Editing an antibody Fv against a HicA family toxin

The target was a type II toxin-antitoxin system HicA family toxin from Rhodocyclales.

Target sequence: MSNKAKQVARLRSLPADFTWDEATRLLKLCGFEQLKSKGGSGRKFRHGSGVKFFAHEPHPEPILKKYALEDLIEALQNAGEIE

Starting Fv, numbered sequentially along each chain: VH: QVQLPESGPRLVKPSETLSLTCSVSGESVTNSRFSWTWIRQHPGKGLEWIGNIFHKGTSIYSPSLKTRLTISIDTSKNQFYLRLNSATAADTAVYYCARIVPGSTSKLSYHYEEDVWGQGTTVTVSS VL: DIVMTQSPLSLPVTPGEPASISCRSSQSVLYGNYINPLDWYLQKPGQSPQLLIYLSSNRASGVPDRFSGSGSGTYFTLKISRVEAEDVGVYYCMQDLAFPYTFGQGTKVEIK

Co-folded model of the target and the binder:
Amino acid sequence: MSNKAKQVARLRSLPADFTWDEATRLLKLCGFEQLKSKGGSGRKFRHGSGVKFFAHEPHPEPILKKYALEDLIEALQNAGEIE
Amino acid sequence: QVQLPESGPRLVKPSETLSLTCSVSGESVTNSRFSWTWIRQHPGKGLEWIGNIFHKGTSIYSPSLKTRLTISIDTSKNQFYLRLNSATAADTAVYYCARIVPGSTSKLSYHYEEDVWGQGTTVTVSS
Amino acid sequence: DIVMTQSPLSLPVTPGEPASISCRSSQSVLYGNYINPLDWYLQKPGQSPQLLIYLSSNRASGVPDRFSGSGSGTYFTLKISRVEAEDVGVYYCMQDLAFPYTFGQGTKVEIK
Repeated sequence: MSNKAKQVARLRSLPADFTWDEATRLLKLCGFEQLKSKGGSGRKFRHGSGVKFFAHEPHPEPILKKYALEDLIEALQNAGEIE
Repeated sequence: QVQLPESGPRLVKPSETLSLTCSVSGESVTNSRFSWTWIRQHPGKGLEWIGNIFHKGTSIYSPSLKTRLTISIDTSKNQFYLRLNSATAADTAVYYCARIVPGSTSKLSYHYEEDVWGQGTTVTVSS
Repeated sequence: DIVMTQSPLSLPVTPGEPASISCRSSQSVLYGNYINPLDWYLQKPGQSPQLLIYLSSNRASGVPDRFSGSGSGTYFTLKISRVEAEDVGVYYCMQDLAFPYTFGQGTKVEIK
């Protein structure tokens, strides 16, 4: 069981306490690179397949909500990194 | 079915601590998919979010209440708690505990856990 | 804090009529490209609030088809196509984009 596989399983369980740091680490493990951002909370990512992903870094707490986790899952699926 | 009855004193004197218990049944407070919520409703006003506690015991608080507020959890009793220090008349309200589940996109989720609210308990802060 | 402003605050209706309630946010509640974490609740007399609509336009389980939600960004609408007597109560919008979660002031729907 790879570190990537463990993190994907955690993400798919839709935990209430999934953090921004966990999301960015998983995106990197899945071949996404974070692009430079302008001001604000917007964060952009690009996969080698051409898939782009846009998210808002949560404030003030680093906790991602269920809809944000589902959006992340969809991006990973579109990139072919998970089923 | 999940139920969240609130309990605690209905009358609190000014400057004292407002303390409430939410007793959870039908679901474990340790379930990692949920956080647990306190919300209050002031007389003649709408709803105000107080704070959340997560299954591992981390809390987040409304900024307006943060300096007086503690939310805690007891996994052995399957309960979570509200403690609001230095009560004033402005703290008079109906207090709800809830499991509020942020909505999911219909594309990715086949399991909708519905919001569950307690019945509410009125707390009056008065001499 | 994101301030949520509802209109109207009081909405007397005749059964069978349509009803419409608006909710404006002080800043956009759009997450990502298409997700709007804007929920609608109904508090019937003597009851706890109950979820009607989540993520702007999705009906919660058991909510009748006469309820619909729409909107994006800073402006949202709840519509009741034909009001029934059981629909009376106070309607609240809530944003779930950012802490603190914030509610509109409520719209009281009552029979004329």

Nothing was measured in a lab: every structure and outcome here is a computer prediction.

Trial 1 was VH H55N + VH T105H. The old residues hydrogen-bonded to target D17 and E70, respectively. Predicted binding was unchanged, and the starting design was kept. VH N55 lost the bond to target D17, while VH H105 kept a backbone bond to target E70 and added a bond and packing with Y67. Gains and losses may have cancelled.

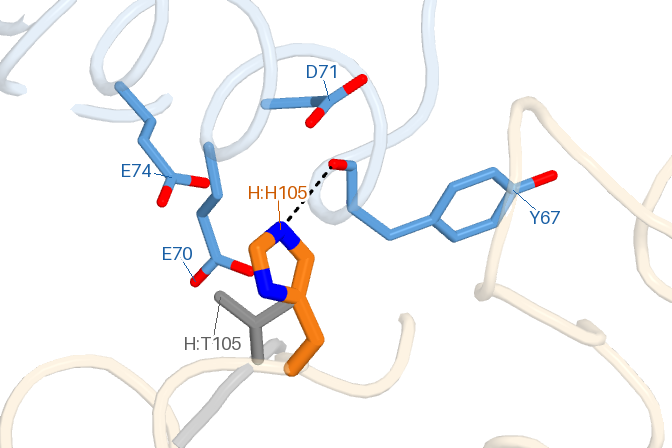
VH T105H near target Y67, E70, D71 and E74, with the old side chain gray, the new one orange and target residues blue. In every panel, a dashed line is a polar contact in that particular model; a bond that most other predictions lack is treated as absent in the text.

Trial 2 was VH S32V, in CDR-H1, where the serine shared a backbone hydrogen bond with target A16. The modelled interface improved, making this the best design so far. Valine kept the bond and also rested against target P15, so the gain probably came from added nonpolar contact.

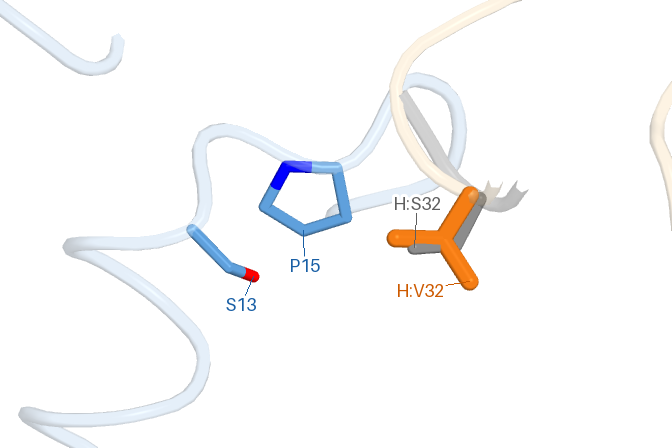
VH S32V beside target S13 and P15.

Trial 3 was VH R33T + VL P100H. The arginine only grazed target S13 through A16, and the proline had no consistent contact. The pair was expected to enhance affinity and was carried forward with VH S32V. The VH T33 backbone bonded to target K66, and VL H100 lay against target P60. Nearby, VL A98 gained a backbone bond to target K65 and VL F99 reached target I63, although VH H55 lost its bond to target D17. Either edit could have supplied the benefit.

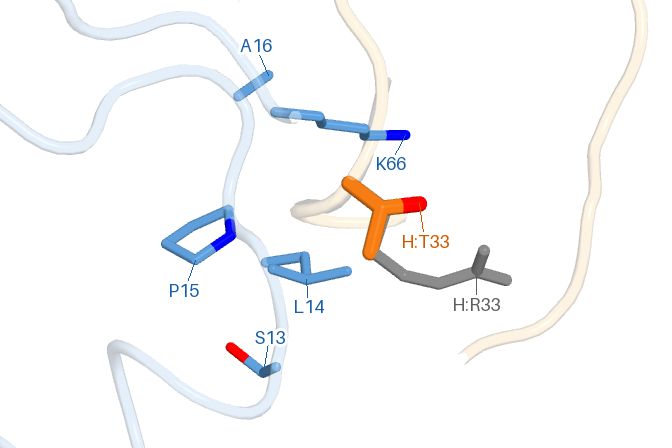
VH R33T with target S13 through A16 and K66.

Trial 4 was VL L30F + VL A98L. The leucine brushed target H56, and the alanine's backbone bonded to target K65. Predicted binding was greatly reduced, and the edits were dropped. Both contacts survived, but VH T33 lost its bond to target K66, and VL Y31 and I35 lost packing with target A55 and D71. The added bulk may have shifted the loops.

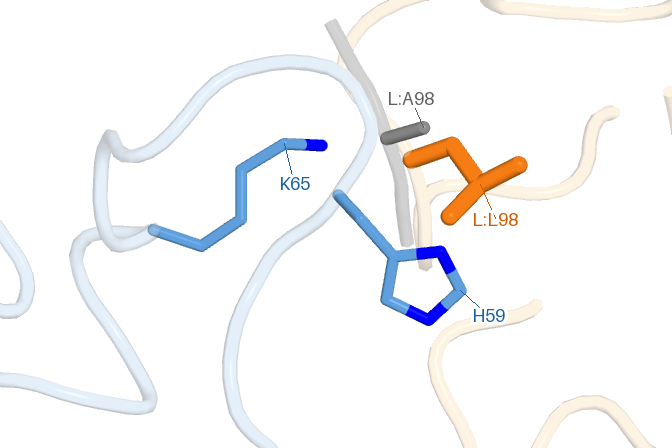
VL A98L near target H59 and K65.

Trial 5 was VL Y31P + VL Y101S. The first tyrosine nestled against target A55, H56, Y67 and A68, while the second hardly reached target K65. The pair was expected to hurt badly. No reliable complex was predicted, plausibly because proline removed a broad aromatic contact and constrained CDR-L1, though the serine may have contributed.

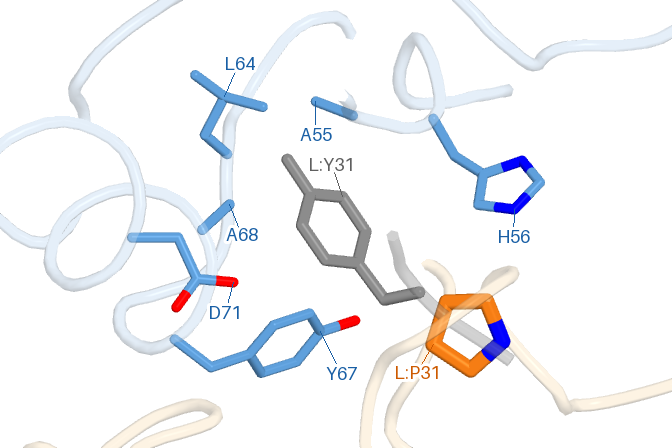
VL Y31P with target A55, H56, L64, Y67, A68 and D71.

Trial 6 was VH T33S, at the threonine whose backbone bonded to target K66. Predicted binding stayed about the same, so threonine remained. Serine made the same bond, suggesting that the methyl group mattered little.

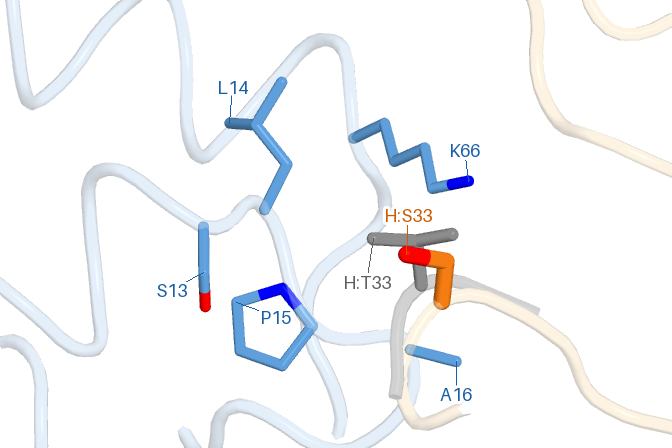
VH T33S with target S13 through A16 and K66.

Trial 7 was VL L55V, at a CDR-L2 leucine lying against target Y67. The modelled interface deteriorated. Valine made no lasting target contact, probably being too short to reach the ring, and VH T105 also lost a hydrogen bond to target E70.

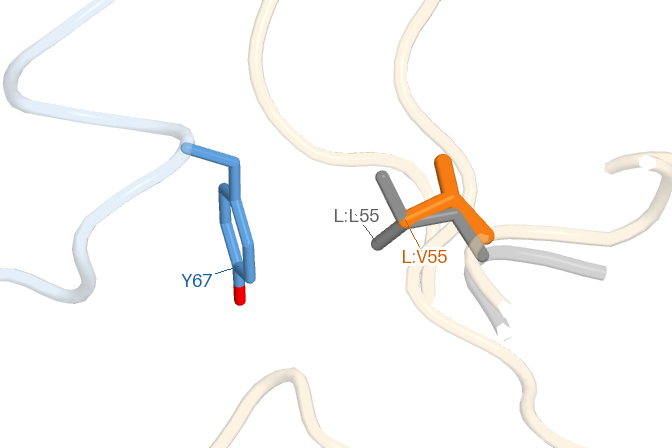
VL L55V beside target Y67.

Trial 8 was VH F34P + VL G32F. The phenylalanine skimmed target A16 and K66, and the glycine's backbone bonded to target H56. This was expected to reduce affinity sharply. The Fv could not be placed with confidence. Proline may have distorted CDR-H1, or a ring may not have fitted where glycine approached the target strand.

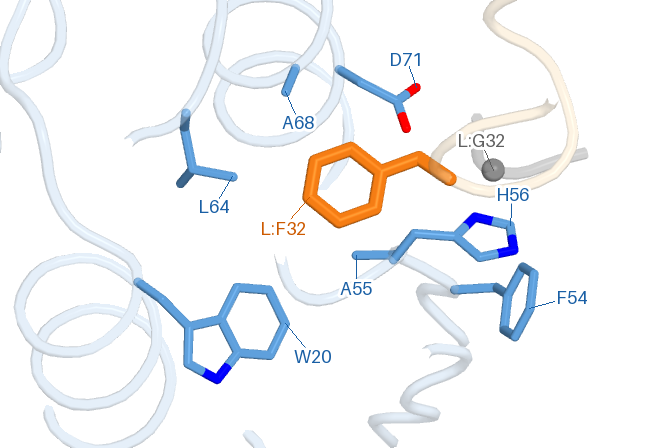
VL G32F laid onto the earlier design's pose, near target residues including F54, A55 and H56.

Trial 9 was VL Y31R, replacing the tyrosine that contacted target A55, H56, Y67 and A68. Predicted binding fell steeply, and no dependable pose emerged. This single edit implicated the tyrosine directly: a flexible, charged arginine presumably could not replace the ring's packing.

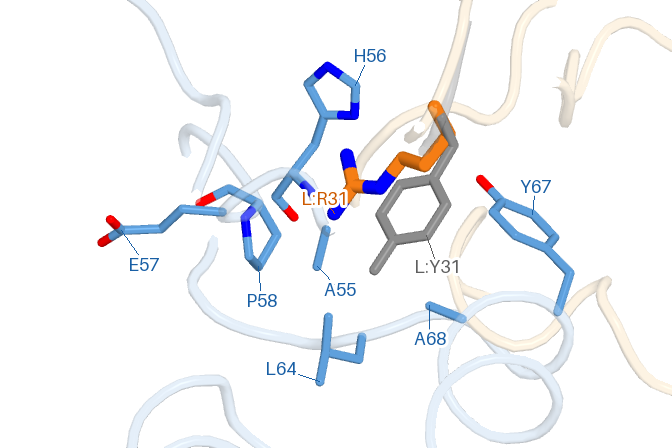
VL Y31R laid onto the earlier design's pose, near target residues including A55, H56, Y67 and A68.

Trial 10 was VH T33D + VH Y110L. The threonine had its backbone bond to target K66, and the tyrosine had no stable target contact. The modelled interface deteriorated severely. Aspartate kept the bond and leucine grazed target L14, so the contacts did not explain the drop.

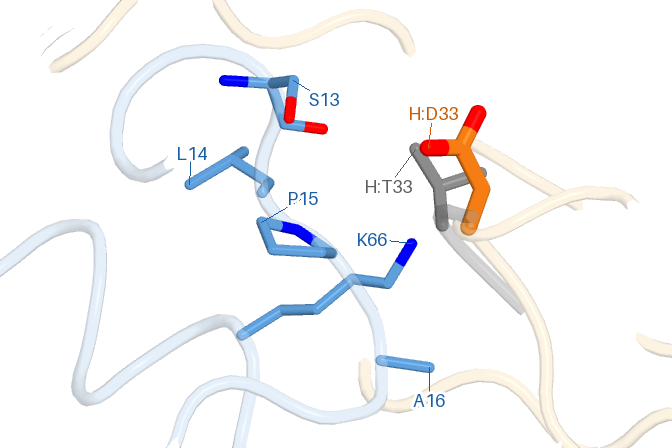
VH T33D with target S13 through A16 and K66.

Trial 11 was VH P102S + VL N33K. The proline sat against target K65 and Y67, and the asparagine lightly touched target F54. Predicted binding was unchanged, and neither edit was kept. Serine preserved both contacts and lysine leaned on target F54, so the proline ring seemed dispensable, at least in this pairing.

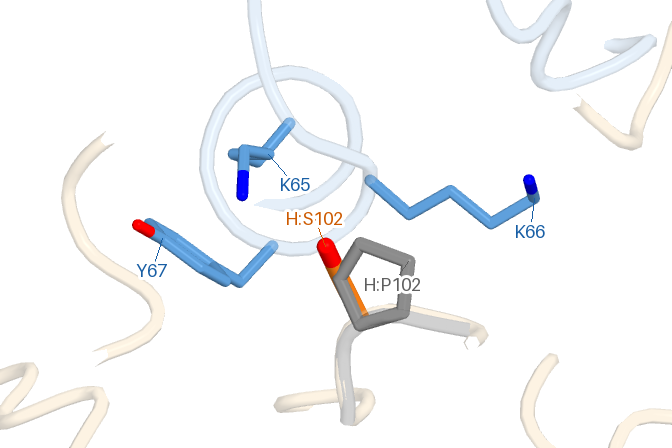
VH P102S with target K65, K66 and Y67.

Trial 12 was VL I35V + VL D96I. The isoleucine contacted target Y67 and D71, while the aspartate made a salt bridge with target K65 and backbone bonds to target K65 and Y67. The pair was expected to reduce affinity greatly. Both new residues held only target Y67, and backbone bonds rearranged elsewhere. Losing the charge pair was a likely cause, though the shorter valine could have shared the blame.

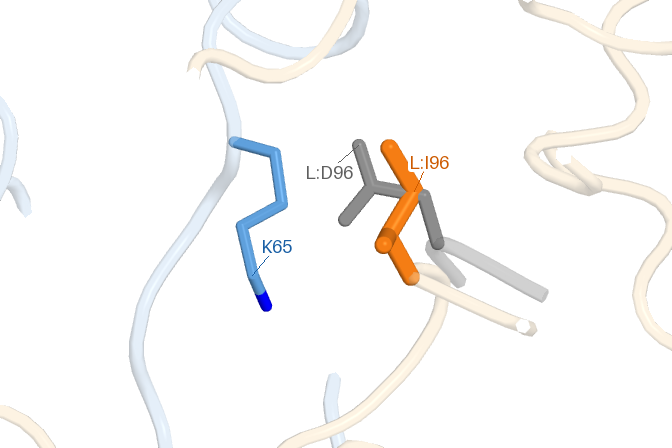
VL D96I beside target K65.

Trial 13 was VL L55Y, again at the leucine against target Y67. It was expected to hurt considerably. Tyrosine still reached that ring, but VH P102 lost its packing with target K65 and Y67, and VH T33 its bond to target K66. Together with the valine result, this suggested a space sized for leucine.

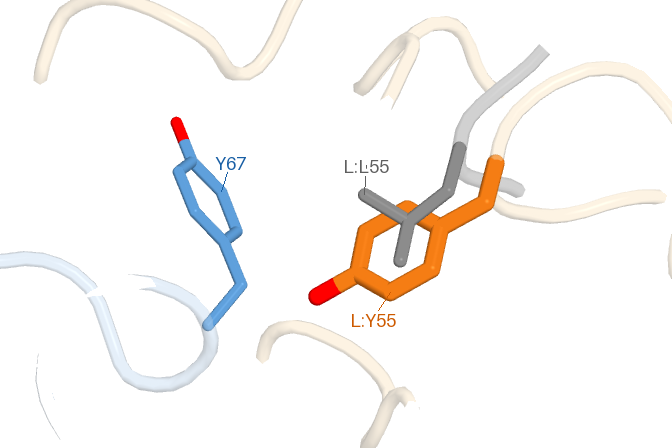
VL L55Y beside target Y67.

Trial 14 was VH F54M + VL L30F. The phenylalanine covered target A16, D17 and I63, and the leucine just reached target H56. Predicted binding was reduced. The new residues kept those partners, but VL Y31 came off target A55. Flexible methionine may have packed less well, or the new ring may have nudged CDR-L1.

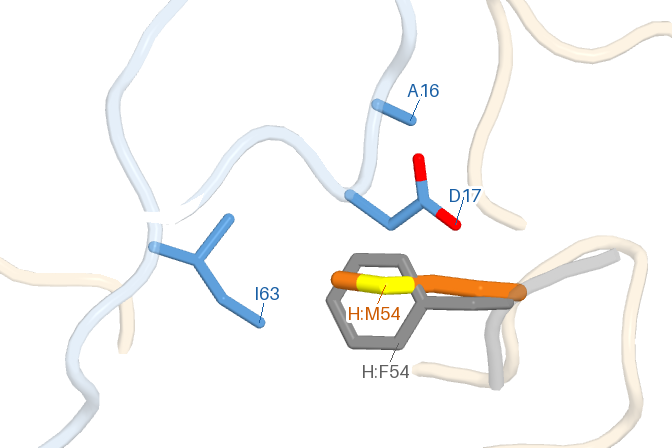
VH F54M with target A16, D17 and I63.

Trial 15 was VH F34I + VL L30Y. The old contacts were marginal: phenylalanine with target A16 and K66, leucine with target H56. The modelled interface deteriorated markedly. Both positions stayed peripheral, but the backbone bonds from VH T33 to target K66 and VL G32 to target H56 disappeared, while VL N33 gained contacts with target D71. The replaced residues may have supported their loops' shapes.

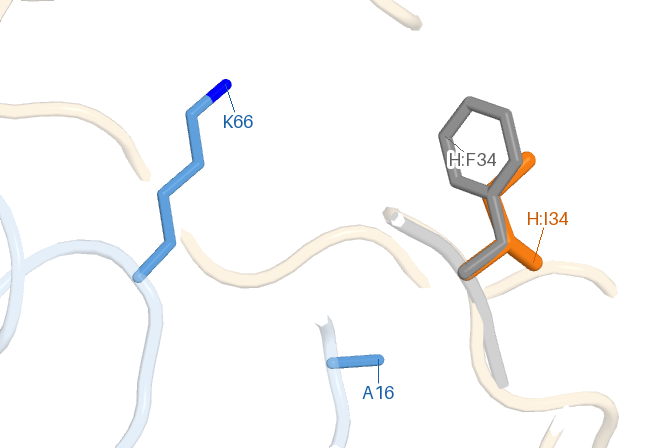
VH F34I near target A16 and K66.

Trial 16 was VH S35E + VH S104F. The first serine brushed target A16, and the second hydrogen-bonded to target E70. Predicted binding was much reduced. Glutamate stayed at the margin, while phenylalanine traded the hydrogen bond for packing with target L14, K66 and E70. Other contacts formed too, but VH P102 came away from target K65 and Y67, so the ring may have displaced CDR-H3.

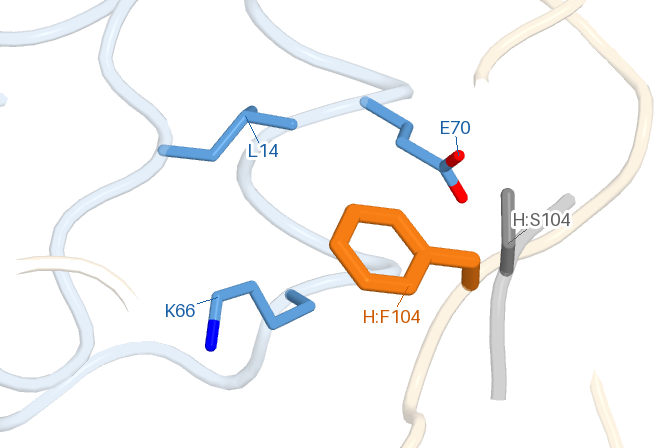
VH S104F with target L14, K66 and E70.

Trial 17 was VH T33V + VH G103A. The threonine's backbone bonded to target K66, and the glycine skimmed target Y67 and E70. The pair was expected to hurt. Valine lost the bond, alanine made only glancing contacts, and VH P102 moved from target K65 and Y67 to K66. Either the lost hydroxyl or the added methyl in CDR-H3 could have altered the fit.

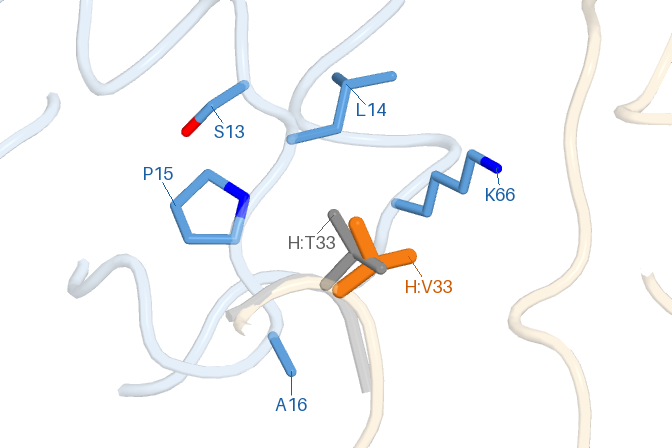
VH T33V with target S13 through A16 and K66.

The best design overall came from trial 3 and carried VH S32V + VH R33T + VL P100H. Its interface was confidently modelled, and its predicted binding was greatly improved over the start.

Final sequence: VH: QVQLPESGPRLVKPSETLSLTCSVSGESVTNVTFSWTWIRQHPGKGLEWIGNIFHKGTSIYSPSLKTRLTISIDTSKNQFYLRLNSATAADTAVYYCARIVPGSTSKLSYHYEEDVWGQGTTVTVSS VL: DIVMTQSPLSLPVTPGEPASISCRSSQSVLYGNYINPLDWYLQKPGQSPQLLIYLSSNRASGVPDRFSGSGSGTYFTLKISRVEAEDVGVYYCMQDLAFHYTFGQGTKVEIK

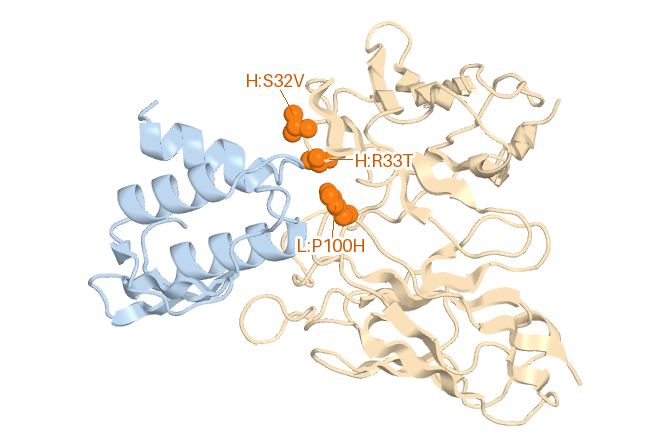
The whole final complex, with the target pale blue, the binder pale orange and side chains that differ from the start as orange spheres.

The predictions favored a binder built around target K65, K66 and Y67. The clearest preferences, from single edits, were tyrosine at VL 31, spanning target A55, H56, Y67 and A68, and a medium-sized leucine at VL 55 against target Y67. Paired edits pointed less firmly to an acidic VL D96 opposite target K65, glycine at VL 32 beside target H56, an aromatic VH F54 over target A16, D17 and I63, and a small, polar VH S104 at target E70.

The modelled gains came with a small hydrophobic residue at VH 32 against target P15, and with VH T33 and VL H100 together, reaching target K66 and P60. Serine served about as well at VH 33. The predictions disfavored removing the central ring or salt bridge, and also the pairs that enlarged VL L30 or replaced VH F34, so having little target contact did not make a position safe to edit.